The starting design is a nanobody that sits against a mostly helical patch of putative replication factor C subunit 4 from Toxoplasma gondii, touching it with both framework and CDR loops. All structures and binding effects here are computed predictions, not experimental measurements.

Target sequence: MRIWISLSLQVCDNPPPEAVRSMLMECLAGKWREAHDIAAELLRRGYTPMDVVLTTRSVLSRFENECKEHILLEYLKYVGLAHMTMSAGLSTPLQLDKMLANLCRVSLVLPA

Starting nanobody: EVQLVESGGGLVQAGGSLRLSCVASGINIENNFMAWYRQPPGNERDWVATIFLDNPDYADSVKGRFTVSRDNAKNTLYLQMNSLEPEDTATYYCWDNQNDIWGQGTLVTVSS

Here is the predicted structure of the unmutated complex.
């Protein structure tokens, strides 16, 4: 009972959009460690990897002024792939790490 | 066929050193986002170190003691582990983000 109540309180809300936005800004800068630390802190607070991915999708809908469109489209692609993989039953922190690595790679490797 | 094979694990006394290798076949890892993870006995798999475009990152628990590097001629990723502590005891895994593959792991045991 006590564990159930604590878990229920922790997972009733979505992750703070501003934390997820900060995570994405670190990815745009190619800063894997900083993005990873934000995601790990969200998971430590009791959010699931799927909660983080869904909020990331929502935050990206407001990202057109933060990066070039072609970078934003790649971000949407990799976030969509993470969502599909997690929906297929692989909702693990490692899938978040994969997503974040792809986002960092896009921002550093695809200049034009 | 894409494959990662870790080696170099073993039993070592605290304060000792080990060098882990991850040999890749079927892919070229030169520009890949590569990482080391570890799974302590009875615990979840934790991030240890990342290397991308010659830019390494480290978990705080290993920073200053561990060094990740890669040898492009041998298509091999390395993890040099110095000043080993009993809490470093874990199975160590190599990961390639671009191909989303893991090695089978190599066990490191640090005795006090």
């Amino acid at each position: 009972m006590r564990i159930w109540i604590s878990l229920s309180l922790q997972v009733c809300d979505n992750p703070p959009p501003e934390a997820v936005r900060s995570m994405l800004m670190e990815c745009l800068a190619g800063k894997w460690r900083e993005a990873h630390d934000i995601a790990a802190e969200l998971l430590r607070r009791g959010y699931t990897p799927m909660d983080v991915v869904l909020t990331t999708r929502s935050v990206l809908s407001r990202f057109e002024n933060e990066c070039k469109e072609h970078i934003l489209l790649e971000y949407l692609k990799y976030v969509g792939l993470a969502h599909m993989t997690m929906s297929a039953g692989l909702s693990t922190p490692l899938q978040l790490d994969k997503m974040l690595a792809n986002l960092c790679r896009v921002s550093l490797v695809l200049p034009a | 066929e894409v494959q990662l094979v870790e080696s170099g694990g073993g039993l070592v006394q605290a304060g000792g050193s080990l060098r882990l290798s991850c040999v890749a076949s079927g892919i070229n890892i030169e520009n890949n986002f590569m990482a080391w993870y570890r799974q302590p006995p009875g615990n979840e798999r934790d991030w240890v170190a990342t290397i991308f475009l010659d830019n390494p990152d480290y978990a705080d628990s290993v920073k200053g003691r561990f060094t990740v590097s890669r040898d492009n001629a041998k298509n091999t990723l390395y993890l040099q582990m110095n000043s080993l502590e009993p809490e470093d005891t874990a199975t160590y895994y190599c990961w390639d983000n671009q191909n989303d593959i893991w090695g089978q792991g190599t066990l490191v045991t640090v005795s006090s």

Numbering runs sequentially along each chain, without an antibody scheme, and residues are the binder's unless marked as the target's. Framework Tyr37 and Trp102 meet target Leu94, and Tyr37 hydrogen-bonds to target Asp97. Trp47 lies against target Trp32, Arg33 and His36, while Asp60 forms a salt bridge with that arginine. CDR1 and CDR2 reach target Trp32, Ala101 and Leu108, and CDR3 covers target Lys98, Ala101 and Arg105. This design is the first running best, and each mutant is built on and compared with the running best of the moment.

Q: Thr50 touches target Trp32, Tyr58 grazes target Arg33, and Asp100 forms a salt bridge with target Lys98. Estimate whether p.Thr50Val, p.Tyr58Ala and p.Asp100Gln together improve, impair or maintain binding.

A: They likely impair it greatly. Val50 keeps its contact and Ala58 makes a backbone hydrogen bond to target Arg33, but Gln100 only hydrogen-bonds to the lysine, and Trp102 leaves target Leu94. Losing the charge pair may outweigh polar gains at Trp47 and Asp57.

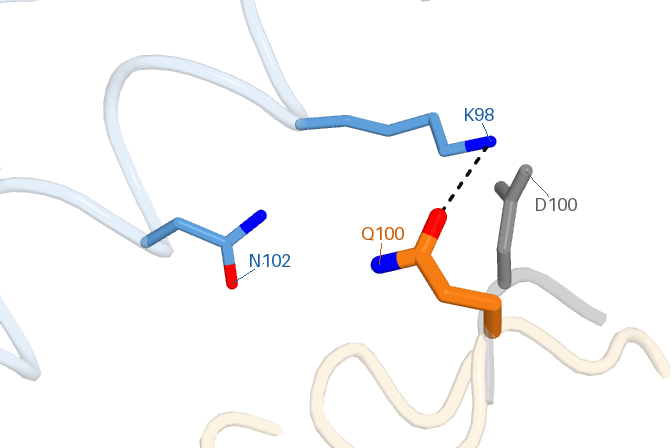
p.Asp100Gln beside target Lys98 and Asn102, with the old side chain gray, the new one orange and target residues blue. Each close-up shows one of several predicted models, with close polar atoms joined by dashes; the text counts only contacts that most of the models share.

Q: Thr50 rests on target Trp32, and Gln98 on target Arg105. With p.Thr50Ser and p.Gln98Met, would you call the result a stronger or weaker binder?

A: Weaker, by prediction. Met98 still meets the arginine, but Ser50 hardly reaches the tryptophan, perhaps because it lacks threonine's methyl group.

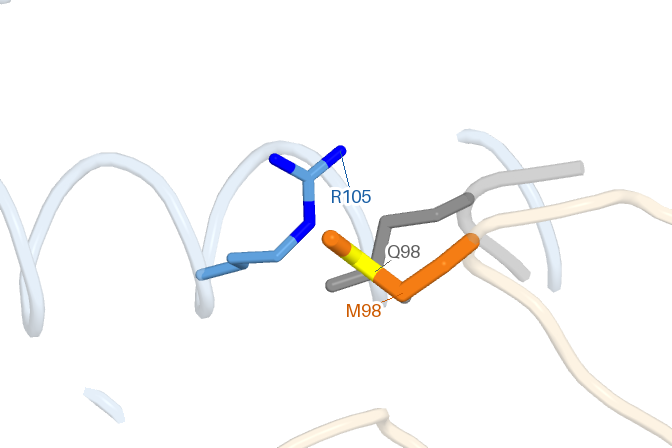
p.Gln98Met beside target Arg105.

Q: Thr50 contacts target Trp32, and Asp57 contacts target Arg33. Compared with the running best, does the version with p.Thr50Pro and p.Asp57Arg bind better?

A: No, predicted binding declines sharply. The binder shifts: Pro50 meets target Leu94, and Arg57 lies along target Trp32 and His36, pairing with target Asp97. Tyr37 loses its hydrogen bond and Trp47 leaves target Trp32 and Arg33, framework losses that the new contacts apparently cannot repay.

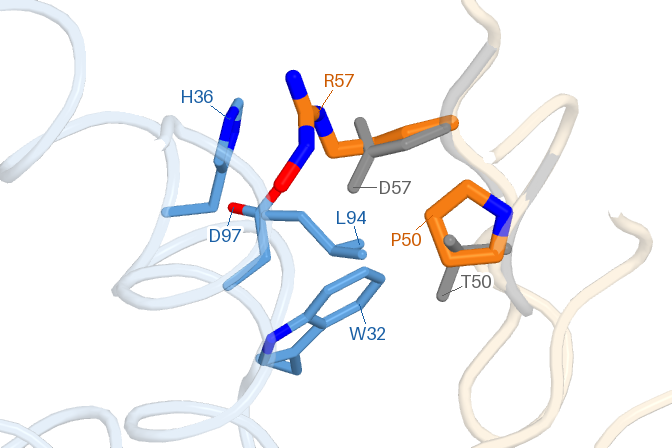
p.Asp57Arg and p.Thr50Pro with target Trp32, His36, Leu94 and Asp97, the old binder overlaid on the new pose.

Q: Leu53 brushes target Leu108, and Asp100 pairs with target Lys98. Would p.Leu53Phe and p.Asp100Glu likely compromise the binder's hold?

A: Yes, they likely would. Phe53 reaches target Val109 and Glu100 preserves the salt bridge, so the contacts do not explain the decline.

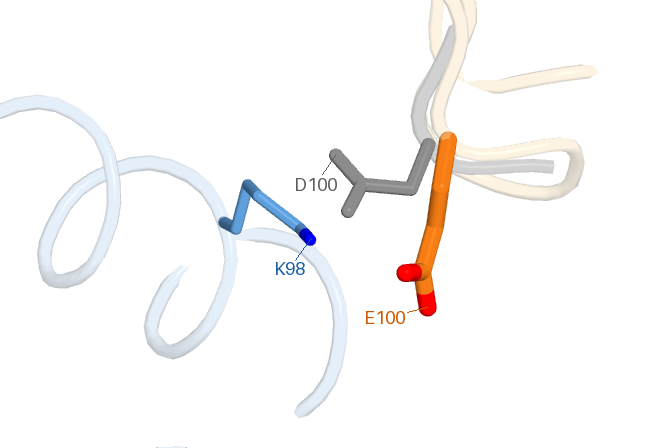
p.Asp100Glu beside target Lys98.

Q: Neither Asn32 nor Asn55 touches the target consistently. Estimate whether p.Asn32Asp and p.Asn55Arg improve, impair or maintain binding.

A: They likely improve it, and both enter the running best. Asp32 stays clear of the target, while Arg55 forms a salt bridge with target Glu34. A long, positive side chain plausibly suits this acidic spot, though the substitutions are not tested separately.

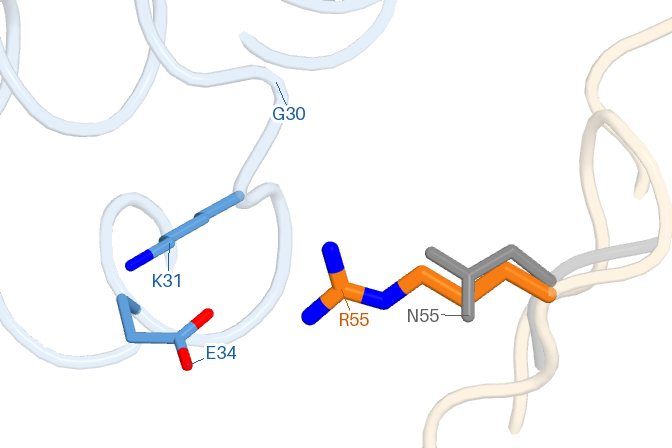
p.Asn55Arg near target Gly30, Lys31 and Glu34.

Q: Phe33 lies against target Trp32 and Ala101, and Leu53 now against target Leu108. Would p.Phe33Tyr and p.Leu53Phe give a stronger or weaker binder?

A: Much weaker, by prediction, and no reliable binding position emerges. An added hydroxyl and a bulkier side chain may fit this nonpolar surface poorly, but either substitution could be responsible.

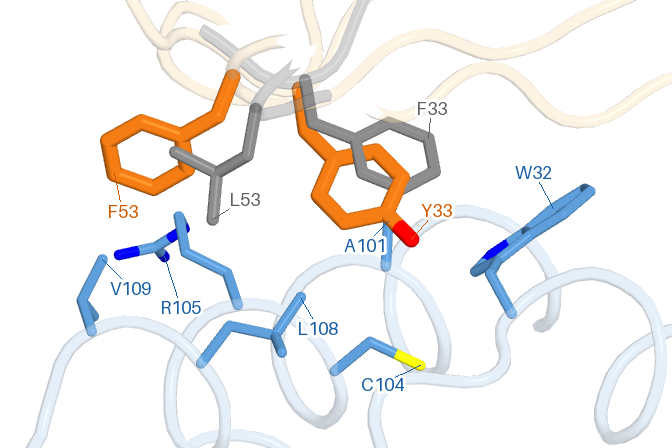
p.Phe33Tyr and p.Leu53Phe near target Trp32, Ala101, Arg105 and Leu108.

Q: Tyr58 makes a backbone hydrogen bond to target Arg33, and Asp100 pairs with target Lys98. Do p.Tyr58Trp and p.Asp100Ser improve binding over the running best?

A: No, predicted binding declines. Trp58 only skims the arginine, Ser100 offers the lysine just a hydrogen bond, and Trp95 leaves target Ala101. Weaker polar links may contribute, as may Asp57 coming near the like-charged target Glu34.

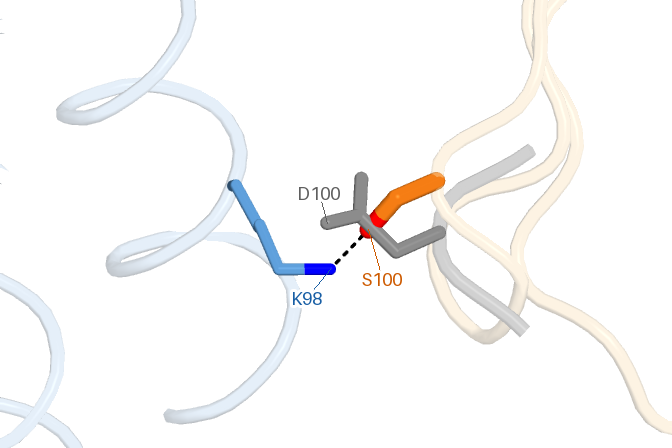
p.Asp100Ser beside target Lys98.

Q: Phe52 covers target Arg105, Leu108 and Val109, and Asp57 touches target Arg33. Asn97 touches target Ala101 and hydrogen-bonds to the backbone of target Lys98. Would p.Phe52Met, p.Asp57Glu and p.Asn97Trp likely compromise the hold?

A: Unlikely; it would probably tighten, and all three join the running best. Trp97 spans target Trp32, Lys98 and Ala101, Met52 turns to target Trp32, and Phe33 moves over to target Arg105 and Leu108. Trp95 trades target Ala101 for Leu94. Fuller nonpolar packing may explain the gain, even though Glu57, still on target Arg33, sits near the negative target Glu34.

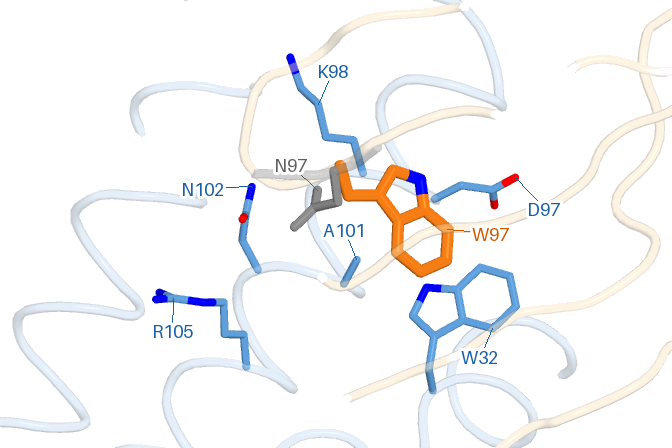
p.Asn97Trp among target Trp32, Lys98, Ala101 and Arg105.

Q: Leu53 now has no lasting target contact, while Asp100 still pairs with target Lys98. Estimate whether p.Leu53Tyr and p.Asp100Asn improve, impair or maintain binding.

A: They likely impair it severely, leaving the binder's placement uncertain. Asparagine resembles aspartate in shape but has no charge for the lysine, which may matter, although Tyr53 could share the blame.

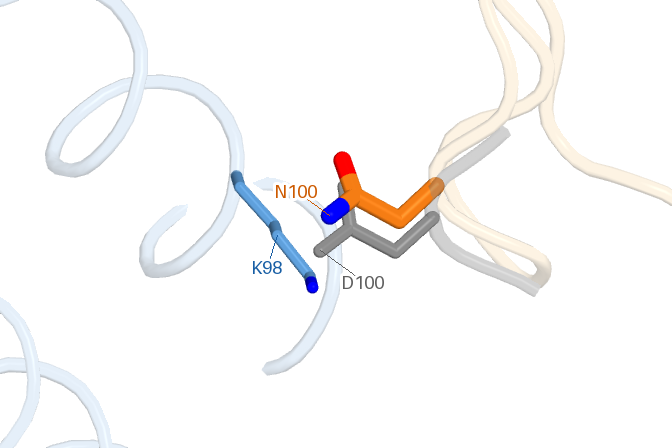
p.Asp100Asn beside target Lys98.

Q: Glu57 touches target Arg33 close to target Glu34, and Tyr58 grazes the same arginine. With p.Glu57Trp and p.Tyr58Arg, is the binder stronger or weaker?

A: Far weaker, by prediction. Yet Trp57 covers target Trp32 and Arg33, Arg58 makes a backbone hydrogen bond to that arginine, and Met52 gains target Leu108. These contacts do not account for the loss, though removing an acid and adding a base beside a target arginine may be unfavorable.

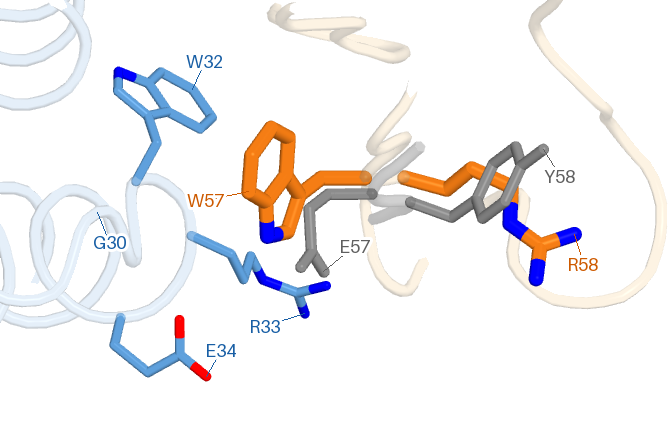
p.Glu57Trp and p.Tyr58Arg near target Trp32, Arg33 and Glu34.

Q: Leu53 makes no regular target contact, and Asp100 holds its salt bridge to target Lys98. Does the version with p.Leu53Gly and p.Asp100Ser bind better than the running best?

A: No, predicted binding falls steeply, and the complex cannot be modelled with confidence. Serine cannot supply the charge pair, and glycine may loosen CDR2.

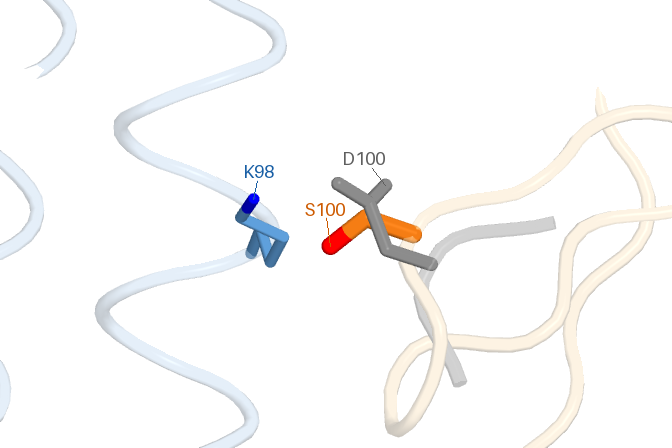
p.Asp100Ser beside target Lys98, with the mutant overlaid on the earlier design's pose.

Q: Phe33 meets target Arg105 and Leu108, Met52 meets target Trp32, and Trp95 meets target Leu94 and Lys98. Would p.Phe33Trp, p.Met52His and p.Trp95Glu likely compromise the hold?

A: Yes, likely by a wide margin, with no dependable arrangement found. Enlarging one nonpolar side chain while making two others polar or charged probably disrupts the central packing.

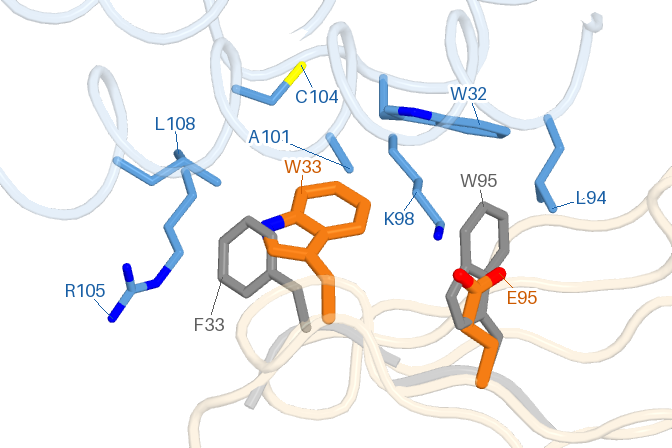
p.Phe33Trp and p.Trp95Glu near target Leu94, Lys98, Arg105 and Leu108.

Q: Glu57 lies on target Arg33 near target Glu34, and Asn99 has no persistent target contact. Estimate whether p.Glu57Asp and p.Asn99Tyr improve, impair or maintain binding.

A: They likely improve it, and both pass into the running best. The restored Asp57 still touches the arginine, and Arg55 regains a salt bridge to target Glu34 that had lapsed. The shorter acid may ease repulsion from that glutamate. Tyr99 makes no stable contact, but an indirect contribution remains possible.

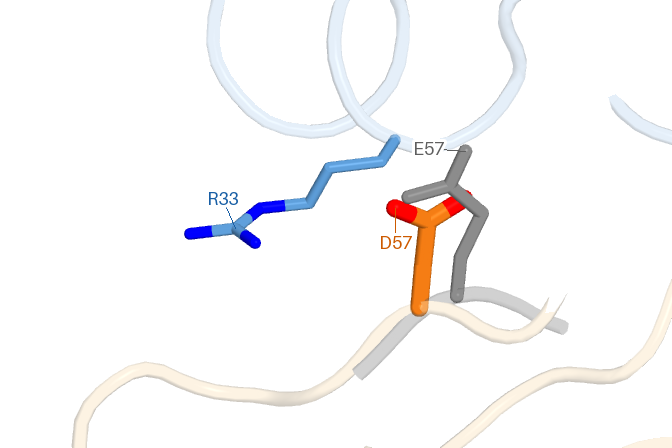
p.Glu57Asp beside target Arg33.

Q: Thr50 sits against target Trp32, and Tyr58 has a backbone hydrogen bond to target Arg33. Would you call the mutant with p.Thr50Met and p.Tyr58Glu stronger or weaker?

A: Much weaker, by prediction, without a trustworthy docked position. Methionine may be too long for the space beside the tryptophan, though Glu58 cannot be ruled out as a cause.

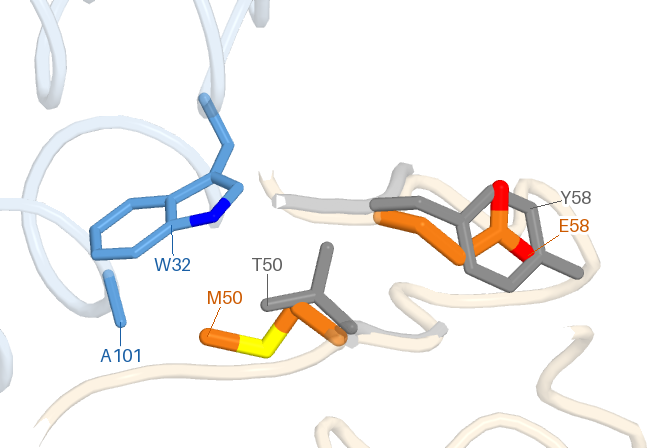
p.Thr50Met and p.Tyr58Glu near target Trp32 and Ala101.

Q: Thr50 touches target Trp32, and Trp95 touches target Leu94 and Lys98. Relative to the running best, do p.Thr50Trp and p.Trp95Tyr improve binding?

A: No, predicted binding drops heavily, and how the partners meet is unresolved. Trp50 may crowd the target tryptophan, while the smaller Tyr95 may cover less of the leucine and lysine.

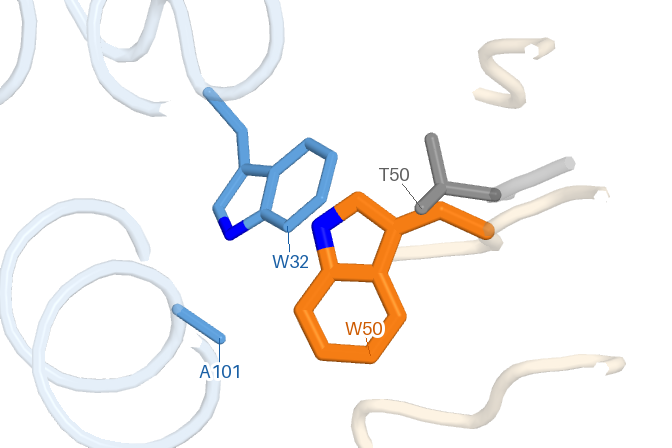
p.Thr50Trp near target Trp32 and Ala101.

Q: Thr50 contacts target Trp32, and Tyr58 makes its backbone hydrogen bond to target Arg33. Would p.Thr50Val and p.Tyr58Gln likely compromise the hold?

A: Unlikely; it probably stays about the same, and the running best is unchanged. Val50, close to threonine in shape, keeps the contact, while Gln58 scarcely reaches the arginine. Arg55 loses its salt bridge, perhaps offset by Asp57 pairing with target Arg33 and Trp47 hydrogen-bonding to target His36. This suggests that valine alone does not explain the first mutant's decline.

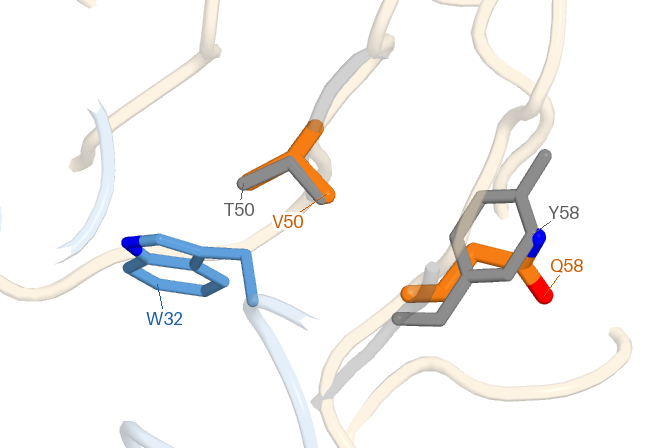
p.Thr50Val and p.Tyr58Gln, with target Trp32.

The overall best design carries p.Asn32Asp, p.Phe52Met, p.Asn55Arg, p.Asn97Trp and p.Asn99Tyr. Its interface is confidently modelled, and it is predicted to bind far better than the start.

Final nanobody: EVQLVESGGGLVQAGGSLRLSCVASGINIENDFMAWYRQPPGNERDWVATIMLDRPDYADSVKGRFTVSRDNAKNTLYLQMNSLEPEDTATYYCWDWQYDIWGQGTLVTVSS

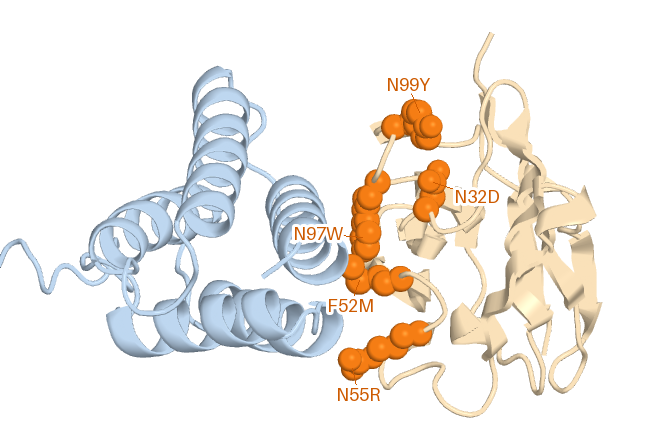
The final complex, with the target pale blue, the binder pale orange and side chains that differ from the start as orange spheres.

The predictions favor a nonpolar center. Trp97 and Met52 cover target Trp32 and Ala101, Phe33 covers target Cys104, Arg105 and Leu108, and Trp95 covers target Leu94 and Lys98. Framework Tyr37, Trp47 and Trp102 flank them. Position 50 appears to need a small branched side chain, threonine or valine, against target Trp32.

Around that center, the predictions favor complementary charges: Asp100 for target Lys98, Arg55 for target Glu34, and Asp60 and the short Asp57 for target Arg33. Because substitutions always come in groups, these individual preferences are inferences. Every mutant replacing Asp100, Leu53, Phe33 or Trp95 fares worse, so the predictions favor keeping them and avoiding bulk or proline at 50 and arginine or tryptophan at 57.